# Editing a nanobody against a death-on-curing family toxin

The target is a type II toxin-antitoxin system death-on-curing family toxin from Oerskovia.

Target sequence: MTRYVTLTEAMAVVDRNSWHVRDLGLLDSVCQRPRARMYDVELYEGLDLKAATIMDSANRLHPLHDGNKRLSLILVHVFYALNGRRLVGDQIEMADFVIEVADTHLPLEKMSEWLDAHTRERRG

Starting nanobody, numbered sequentially rather than by an antibody scheme: QVQLQESGGGLVQPGGSLRLSCAASGSIISDYDVGWYRQPPGKQREWVATILFFGKTMYADSVKGRFAISRDNAKNTVYLQMNDLKPEDTAVYYCNAEDFEEESWGQGTQVTVSS

Here is the predicted structure of the unmutated complex.
């Protein structure tokens, strides 16, 4: 069963980084999008596509006054960790990817491919 | 690069308790996700519990309600409080610290639950 980042957990991340929420409803929307369903059908199937929606939404909705790019990466990391996965890669690769997502209309499927290549199973 | 040293293992009777410590040096432990893993005799290493960098805790089903992971930032240390210990909890316990780029393991501490 997929575990999702809650608004409370997202706020804990925000508070730890001393960021300021611009719109709490938008932050909640970032947290809720990955679990969207239509009847019995998930709108976003699989962990990588769900993670892509988090990254996409945080960078497009701008729930914070500042730090939305970094927030998006951290929330994706937390999402994977809740589900027994680990986001991996060097800082340059991570930064370049987030900048591309924020600056372009990178399709969710392209984001999902990148995320698949940059995650590993939790050991054990 | 963070270095980890486990301690607190030992021999304990069923139903007993132990507290394991994972002391970090070389880096600030709260910058990492920290996990406890165990390797029972003759078995593969398995996940036990994790405390994420911002404080969220998670547990394997087999230990939920009996074990508690915590962090003391002033001592740069993560703990695993193990209560109501059972023979199947017998294992070498390892701590692990992870971020995006690196992963570090301690050397392990033996926990033996036996009459």
């Amino acid at each position: 069963m997929t575990r999702y980042v809650t608004l409370t957990e997202a706020m804990a991340v925000v508070d730890r980084n001393s960021w300021h929420v611009r719109d709490l409803g938008l932050l909640d929307s970032v947290c809720q999008r990955p679990r969207a369903r239509m009847y019995d059908v998930e709108l976003y199937e699989g962990l990588d596509l769900k993670a892509a929606t988090i990254m996409d939404s945080a960078n497009r909705l701008h729930p914070l006054h500042d730090g939305n790019k970094r927030l998006s990466l951290i929330l994706v990391h937390v999402f994977y960790a809740l589900n027994g996965r680990r986001l991996v890669g060097d800082q340059i690769e991570m930064a370049d990817f987030v900048i591309e997502v924020a600056d372009t209309h990178l399709p969710l499927e392209k984001m999902s491919e990148w995320l698949d290549a940059h995650t590993r199973e939790r050991r054990g | 690069q963070v270095q980890l040293q486990e301690s607190g293992g030992g021999l304990v009777q069923p139903g007993g308790s132990l507290r394991l410590s994972c002391a970090a040096s070389g880096s600030i432990i709260s910058d990492y996700d920290v996990g406890w893993y165990r390797q029972p005799p003759g078995k593969q290493r398995e996940w036990v519990a994790t405390i994420l960098f911002f404080g969220k805790t998670m547990y394997a089903d087999s230990v939920k309600g009996r074990f508690a992971i915590s962090r003391d930032n002033a001592k740069n240390t993560v703990y695993l409080q193990m209560n109501d210990l059972k023979p199947e909890d017998t294992a070498v316990y390892y701590c692990n610290a992870e971020d995006f780029e690196e992963e570090s393991w301690g050397q392990g501490t033996q926990v033996t639950v036996s009459s």

All structures and binding effects described here are computed predictions, not experimental measurements.

## CDR3 and CDR2 around target R86 and E9

Trial 1. The binder's F100, in CDR3, rests against target L73, H77 and L87, and pairs backbones with G89. What does F100T do?

Result: Predicted affinity rises, and this becomes the working design. T100 keeps the L87 contact and the G89 hydrogen bond, so a smaller side chain may fit this spot more comfortably.

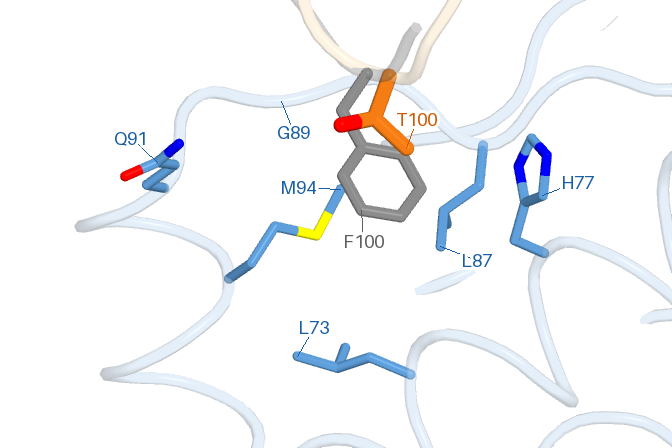
F100T near target L73, H77, L87 and G89, with the old side chain gray, the new one orange and target residues blue. In every panel, a dashed line is a polar contact in that particular model; the description keeps to bonds found in a majority of the models.

Trial 2. The binder's K56, in CDR2, forms a salt bridge with target E9 and touches L82, while its E98, in CDR3, bridges to target R86. How do K56L and E98A fare?

Result: The predicted effect is positive, and both edits join the working design. L56 still touches target E9, A98 touches target R86, and binder K64 no longer sits near the like-charged target R3. The two salt bridges seem dispensable, though neither edit can be credited alone.

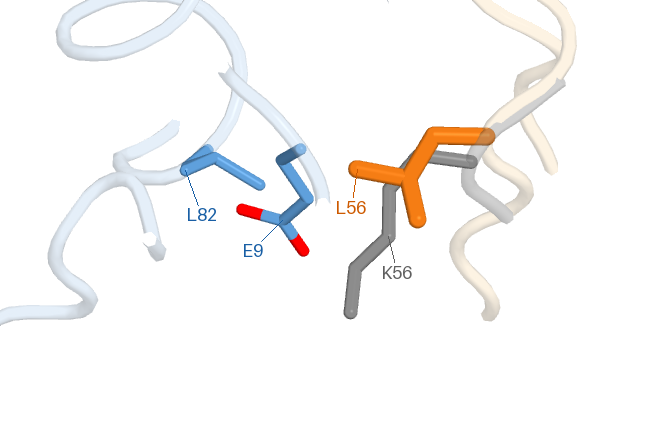
K56L beside target E9 and L82.

Trial 3. The binder's D99 makes a backbone hydrogen bond to target R86, and its T100 meets target L87 and G89. What follows from D99L with T100I?

Result: Predicted affinity falls sharply. L99 keeps its bond, but I100 trades target L87 and G89 for R86 and V88. The two hydrophobic side chains may pull the loop out of register.

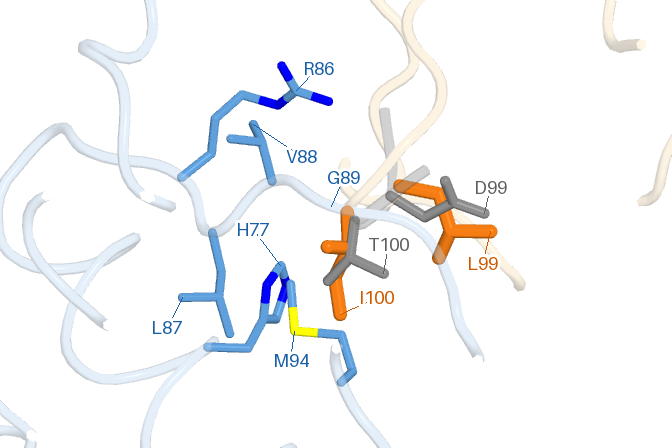
T100I and D99L near target R86, L87, V88 and G89.

Trial 4. What about D99N, which removes the charge from the binder residue bonded to target R86?

Result: The edit is predicted to be tolerated, with no real gain, and is not kept. N99 retains the backbone bond, which needs no side-chain charge. Binder contacts with target R122 and R123 rearrange.

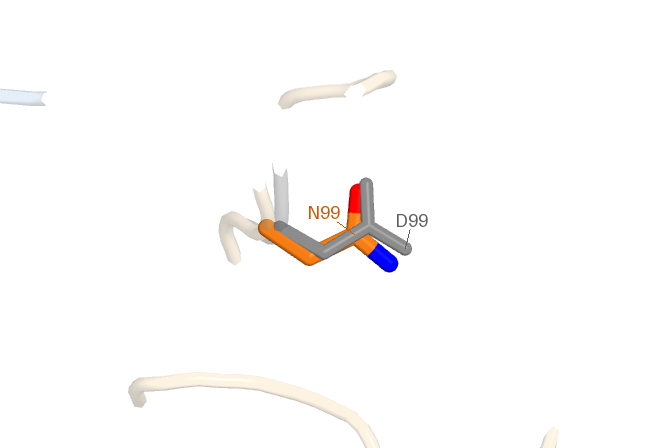
D99N, with no target residue close enough to be drawn.

## The binder's loops along the target's helices

Trial 5. The binder's D33, in CDR1, hydrogen-bonds to target H77, and its F53, in CDR2, lies against target R16, I74, H77 and V78. What happens with D33S and F53W?

Result: The pair is predicted to be very damaging, and the binder cannot be placed reliably. Serine may be too short for the bond, or tryptophan too large for the site.

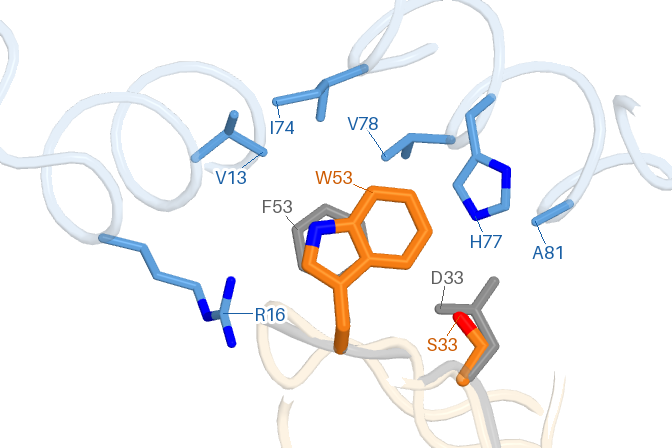
F53W and D33S, laid onto the earlier design's pose, near target R16, I74, H77 and V78.

Trial 6. The binder's S30, in CDR1, bonds through its backbone to target R16, while its F54, in CDR2, covers target E9, A12, V13 and V78. How about S30D with F54R?

Result: Predicted affinity drops steeply, and the pose is uncertain. Although the new charges complement target R16 and E9, arginine may suit this largely nonpolar patch poorly.

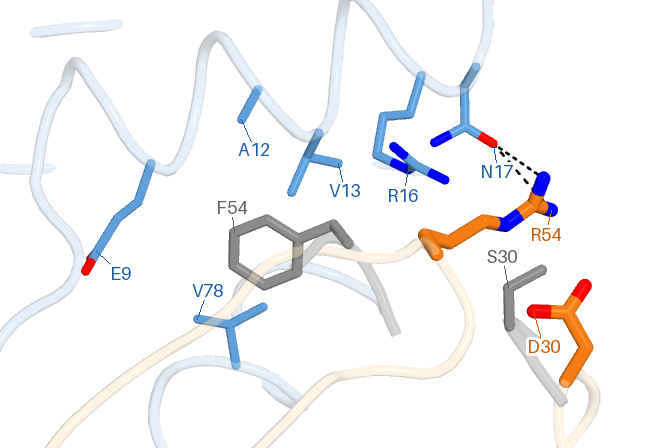
F54R and S30D near target E9, A12, V13, R16 and V78.

Trial 7. The binder's T100 contacts target L87 and G89, and its E103, also in CDR3, grazes target R86 and R123. What do T100H and E103M bring?

Result: The predicted effect is strongly negative, with no dependable pose. Restoring a ring at 100 or removing an acid near two arginines could be responsible.

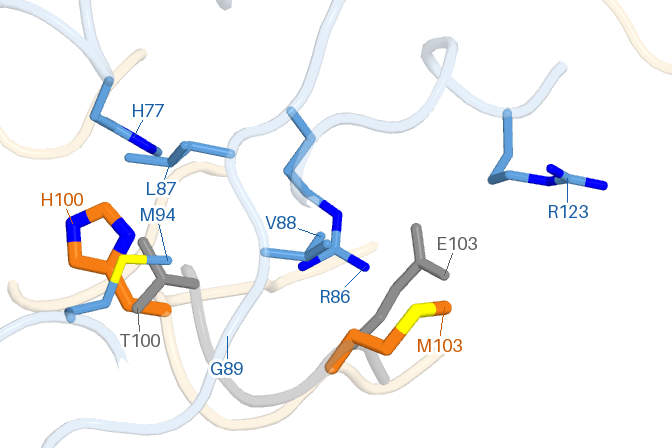
T100H and E103M, laid onto the earlier design's pose, near target R86, L87, G89 and R123.

Trial 8. The binder's D31, in CDR1, forms a salt bridge with target R16, and its L52, in CDR2, touches target A81. How do D31N and L52F compare with the working design?

Result: Predicted affinity falls a long way. N31 hardly reaches target R16. F52 adds target L82, but binder D33 and F53 both lose target H77, and F53 also leaves I74. The lost charge and the added bulk may both matter.

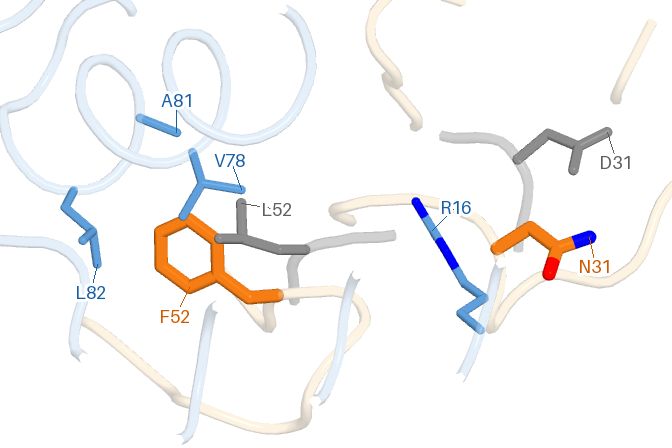
L52F and D31N near target R16, A81 and L82.

Trial 9. What if L52F, beside target A81, is paired with D33Q, which replaces a binder residue bonded to target H77?

Result: This is predicted to be highly damaging. Q33 only brushes target A81, and binder F53 loses target H77 and V78. The new phenylalanine may be displacing its neighbor.

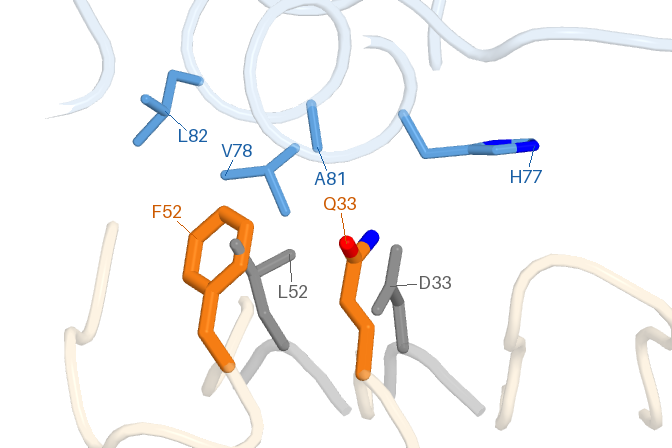
L52F and D33Q near target H77, V78, A81 and L82.

Trial 10. The binder's F54 sits on target E9, A12, V13 and V78. What does the added hydroxyl of F54Y do?

Result: Predicted affinity falls sharply. Y54 leaves target E9 and A12 for R16, suggesting that the hydroxyl is hard to accommodate.

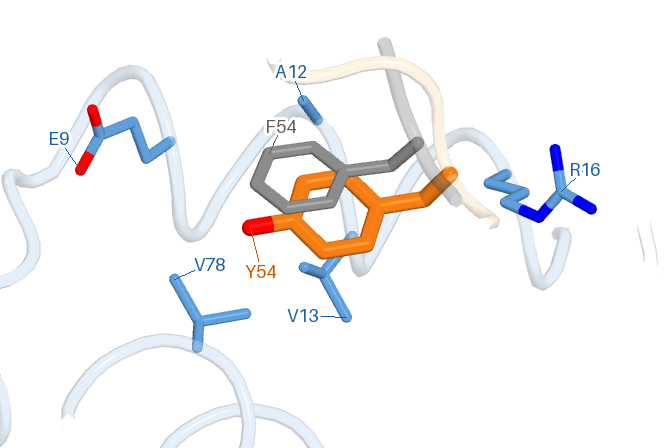
F54Y among target E9, A12, V13, R16 and V78.

Trial 11. The binder's L56 touches target E9, and its E103 skims target R86 and R123. What comes of L56P with E103D?

Result: The predicted effect is heavily negative, and no trustworthy pose emerges. Proline may distort CDR2, while aspartate has less reach toward the arginines.

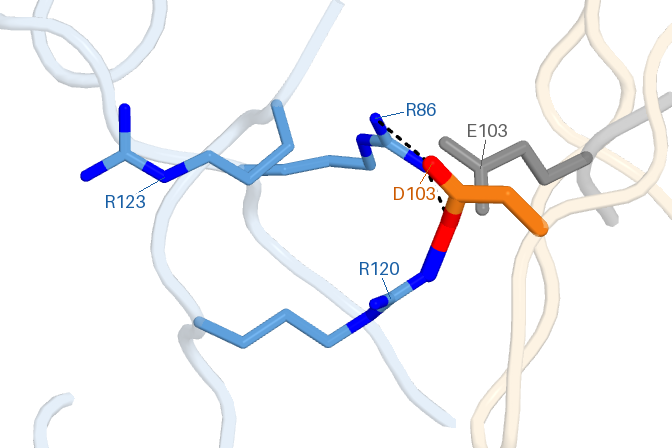
E103D near target R86, R120 and R123.

Trial 12. How does L52F fare alone, replacing the binder leucine on target A81?

Result: Predicted affinity drops steeply. F52 reaches target L82, while binder F53 loses target H77 and V78. F53 loses H77 in every L52F variant, so the extra bulk probably unseats a more valuable neighbor.

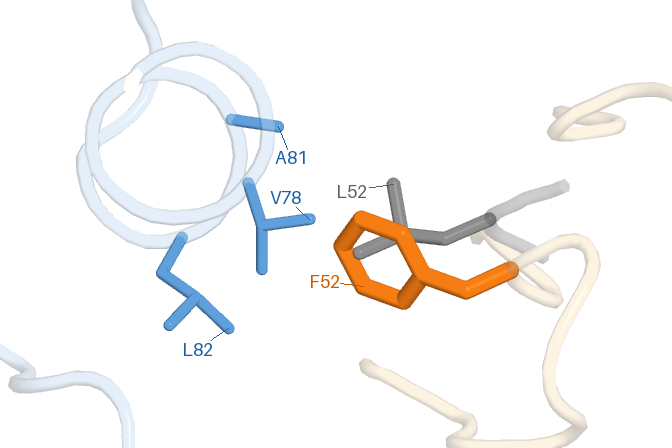
L52F beside target V78, A81 and L82.

## Around target L82, R86 and the C-terminal tail

Trial 13. The binder's M58, in CDR2, lies against target A81 and L82, and its D99 bonds to target R86. What do M58Q and D99N do together?

Result: The pair is predicted to be advantageous, and both enter the working design. Q58 still touches target L82 and now hydrogen-bonds to its backbone and to target R123. Binder D33 and Y37 gain bonds to target R122, as with D99N alone. Since that edit was neutral, the glutamine's polar contacts probably supply the gain.

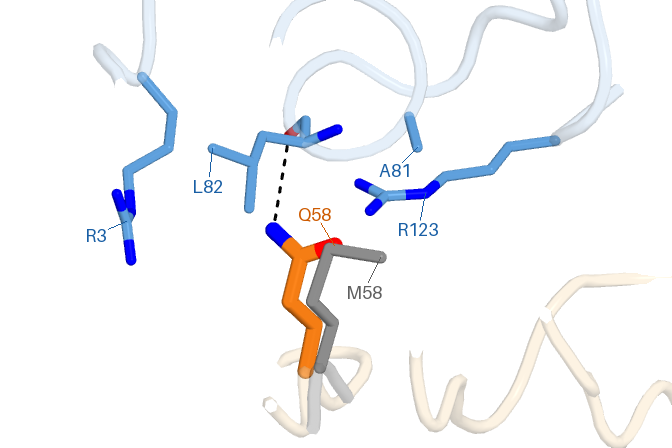
M58Q near target A81, L82 and R123.

Trial 14. The binder's L56 touches target E9, and its N96, at the base of CDR3, hydrogen-bonds to target R122. What about L56I with N96G?

Result: Predicted affinity falls sharply, and the placement is unreliable. Glycine removes the amide and may loosen CDR3, but isoleucine's branching could also contribute.

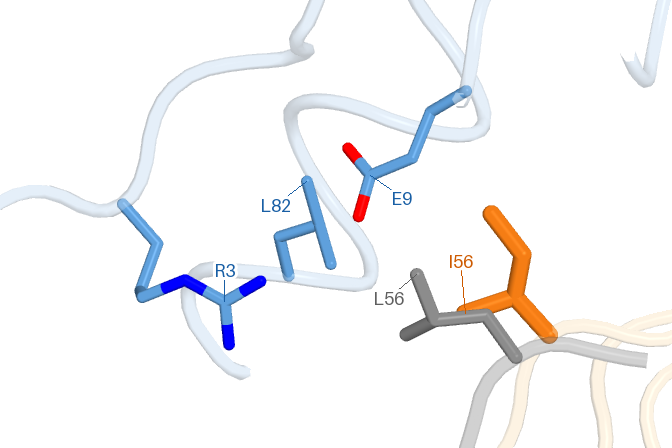
L56I near target R3, E9 and L82.

Trial 15. The binder's L52 now contacts target A81 and L82, while its E101, in CDR3, lies along target D90 and Q91 and bonds to Q91's backbone. How do L52V and E101D fare?

Result: The predicted effect is strongly negative. V52 keeps only target A81, and D101 loses the hydrogen bond, making just faint contacts. Both side chains appear too short.

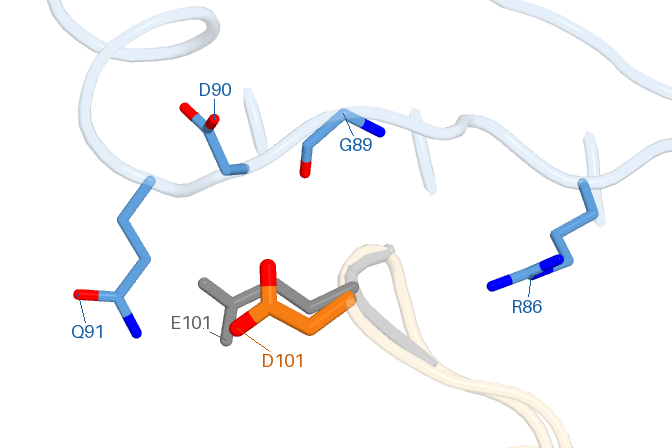
E101D near target R86, G89, D90 and Q91.

Trial 16. The binder's A98 grazes target R86 and R122, and its N99 makes a backbone bond to target R86. What follows from A98G and N99V?

Result: The edits are predicted to be severely damaging, with no credible pose. The old contacts explain little, so a change in loop shape is a plausible cause.

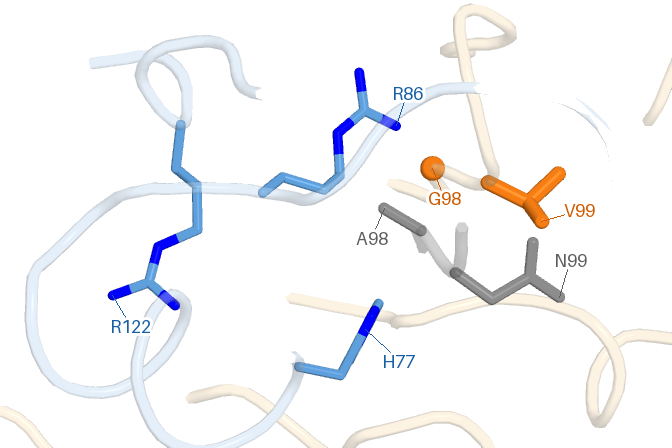
N99V and A98G near target H77, R86 and R122.

## From target H77 to Q91

Trial 17. The binder's D33 bonds to target H77 and, through a backbone hydrogen bond, to R122. What does D33Y do?

Result: Predicted affinity drops steeply, and the pose becomes doubtful. Serine and glutamine also fared poorly here, albeit alongside other edits, so aspartate's size and charge may both count.

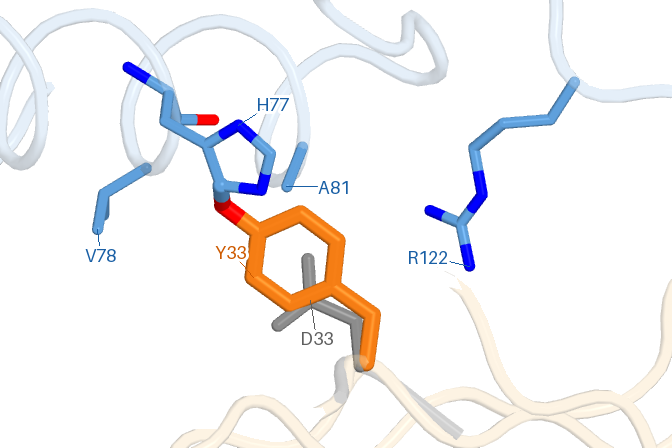
D33Y near target H77, V78, A81 and R122.

Trial 18. The binder's F54 covers target E9, A12, V13 and V78, and its E101 bonds to the backbone of target Q91. How about F54Y with E101H?

Result: The predicted effect is very negative. Y54 loses target V13, and H101 touches target Q91 without the bond. F54Y was already costly alone, leaving histidine's share unclear.

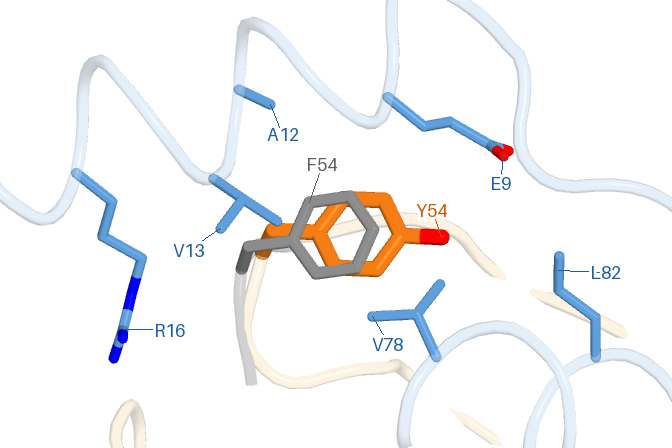
F54Y among target E9, A12, V13 and V78.

Trial 19. The binder's T100 now meets target H77, L87 and G89, and its E101 meets target D90 and Q91. What do T100M and E101T do?

Result: Predicted affinity falls. M100 keeps the old contacts and adds target M94, but T101 lacks the Q91 bond, and binder D33 and Y37 lose their bonds to target R122. The added packing apparently does not compensate.

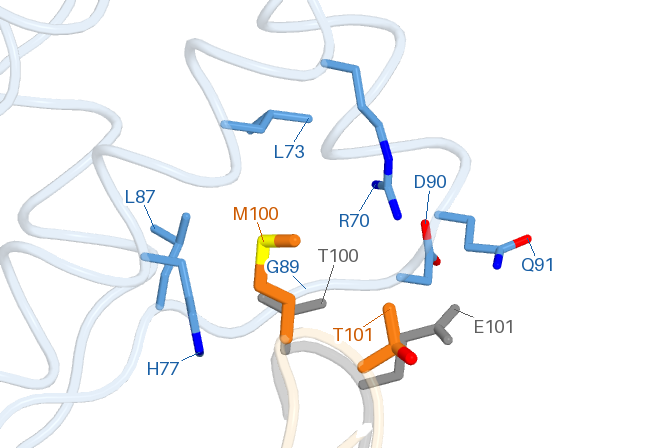
T100M and E101T near target H77, L87, G89, D90 and Q91.

## What the target asks of a binder

The best design overall comes from trial 13 and carries K56L, M58Q, E98A, D99N and F100T. Its modelled interface is confident, and its predicted affinity is far above the start's.

Final sequence: QVQLQESGGGLVQPGGSLRLSCAASGSIISDYDVGWYRQPPGKQREWVATILFFGLTQYADSVKGRFAISRDNAKNTVYLQMNDLKPEDTAVYYCNAANTEEESWGQGTQVTVSS

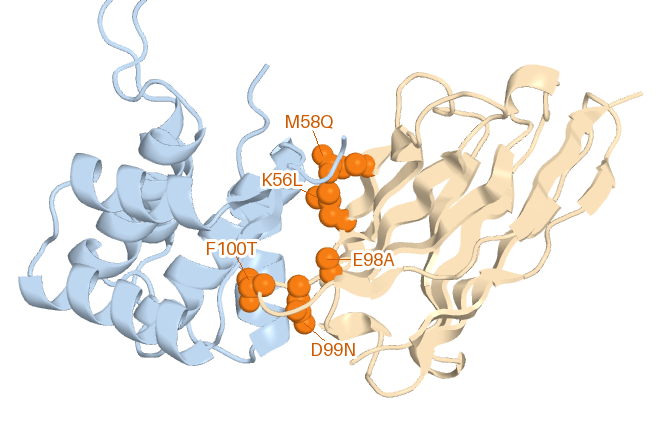
The final complex, with the target pale blue, the binder pale orange and side chains that differ from the start shown as orange spheres.

On the target's helices, the predictions favor binder phenylalanines at 53 and 54, with a mid-sized leucine at 52. They favor keeping aspartates at binder positions 31 and 33 for target R16 and H77, and a glutamine at 58 that bonds to target L82 and R123.

In CDR3, they favor a small threonine at 100, preserved backbone bonds to target R86 and G89, and a glutamate at 101 long enough to reach target Q91's backbone. Binder positions 56, 98 and 99 appear not to need a charge.

The clearest things to avoid are aromatic bulk at binder positions 33 and 52 and a hydroxyl on the ring at 54. Paired edits also caution against glycine or proline in these loops and hydrophobic residues at 99.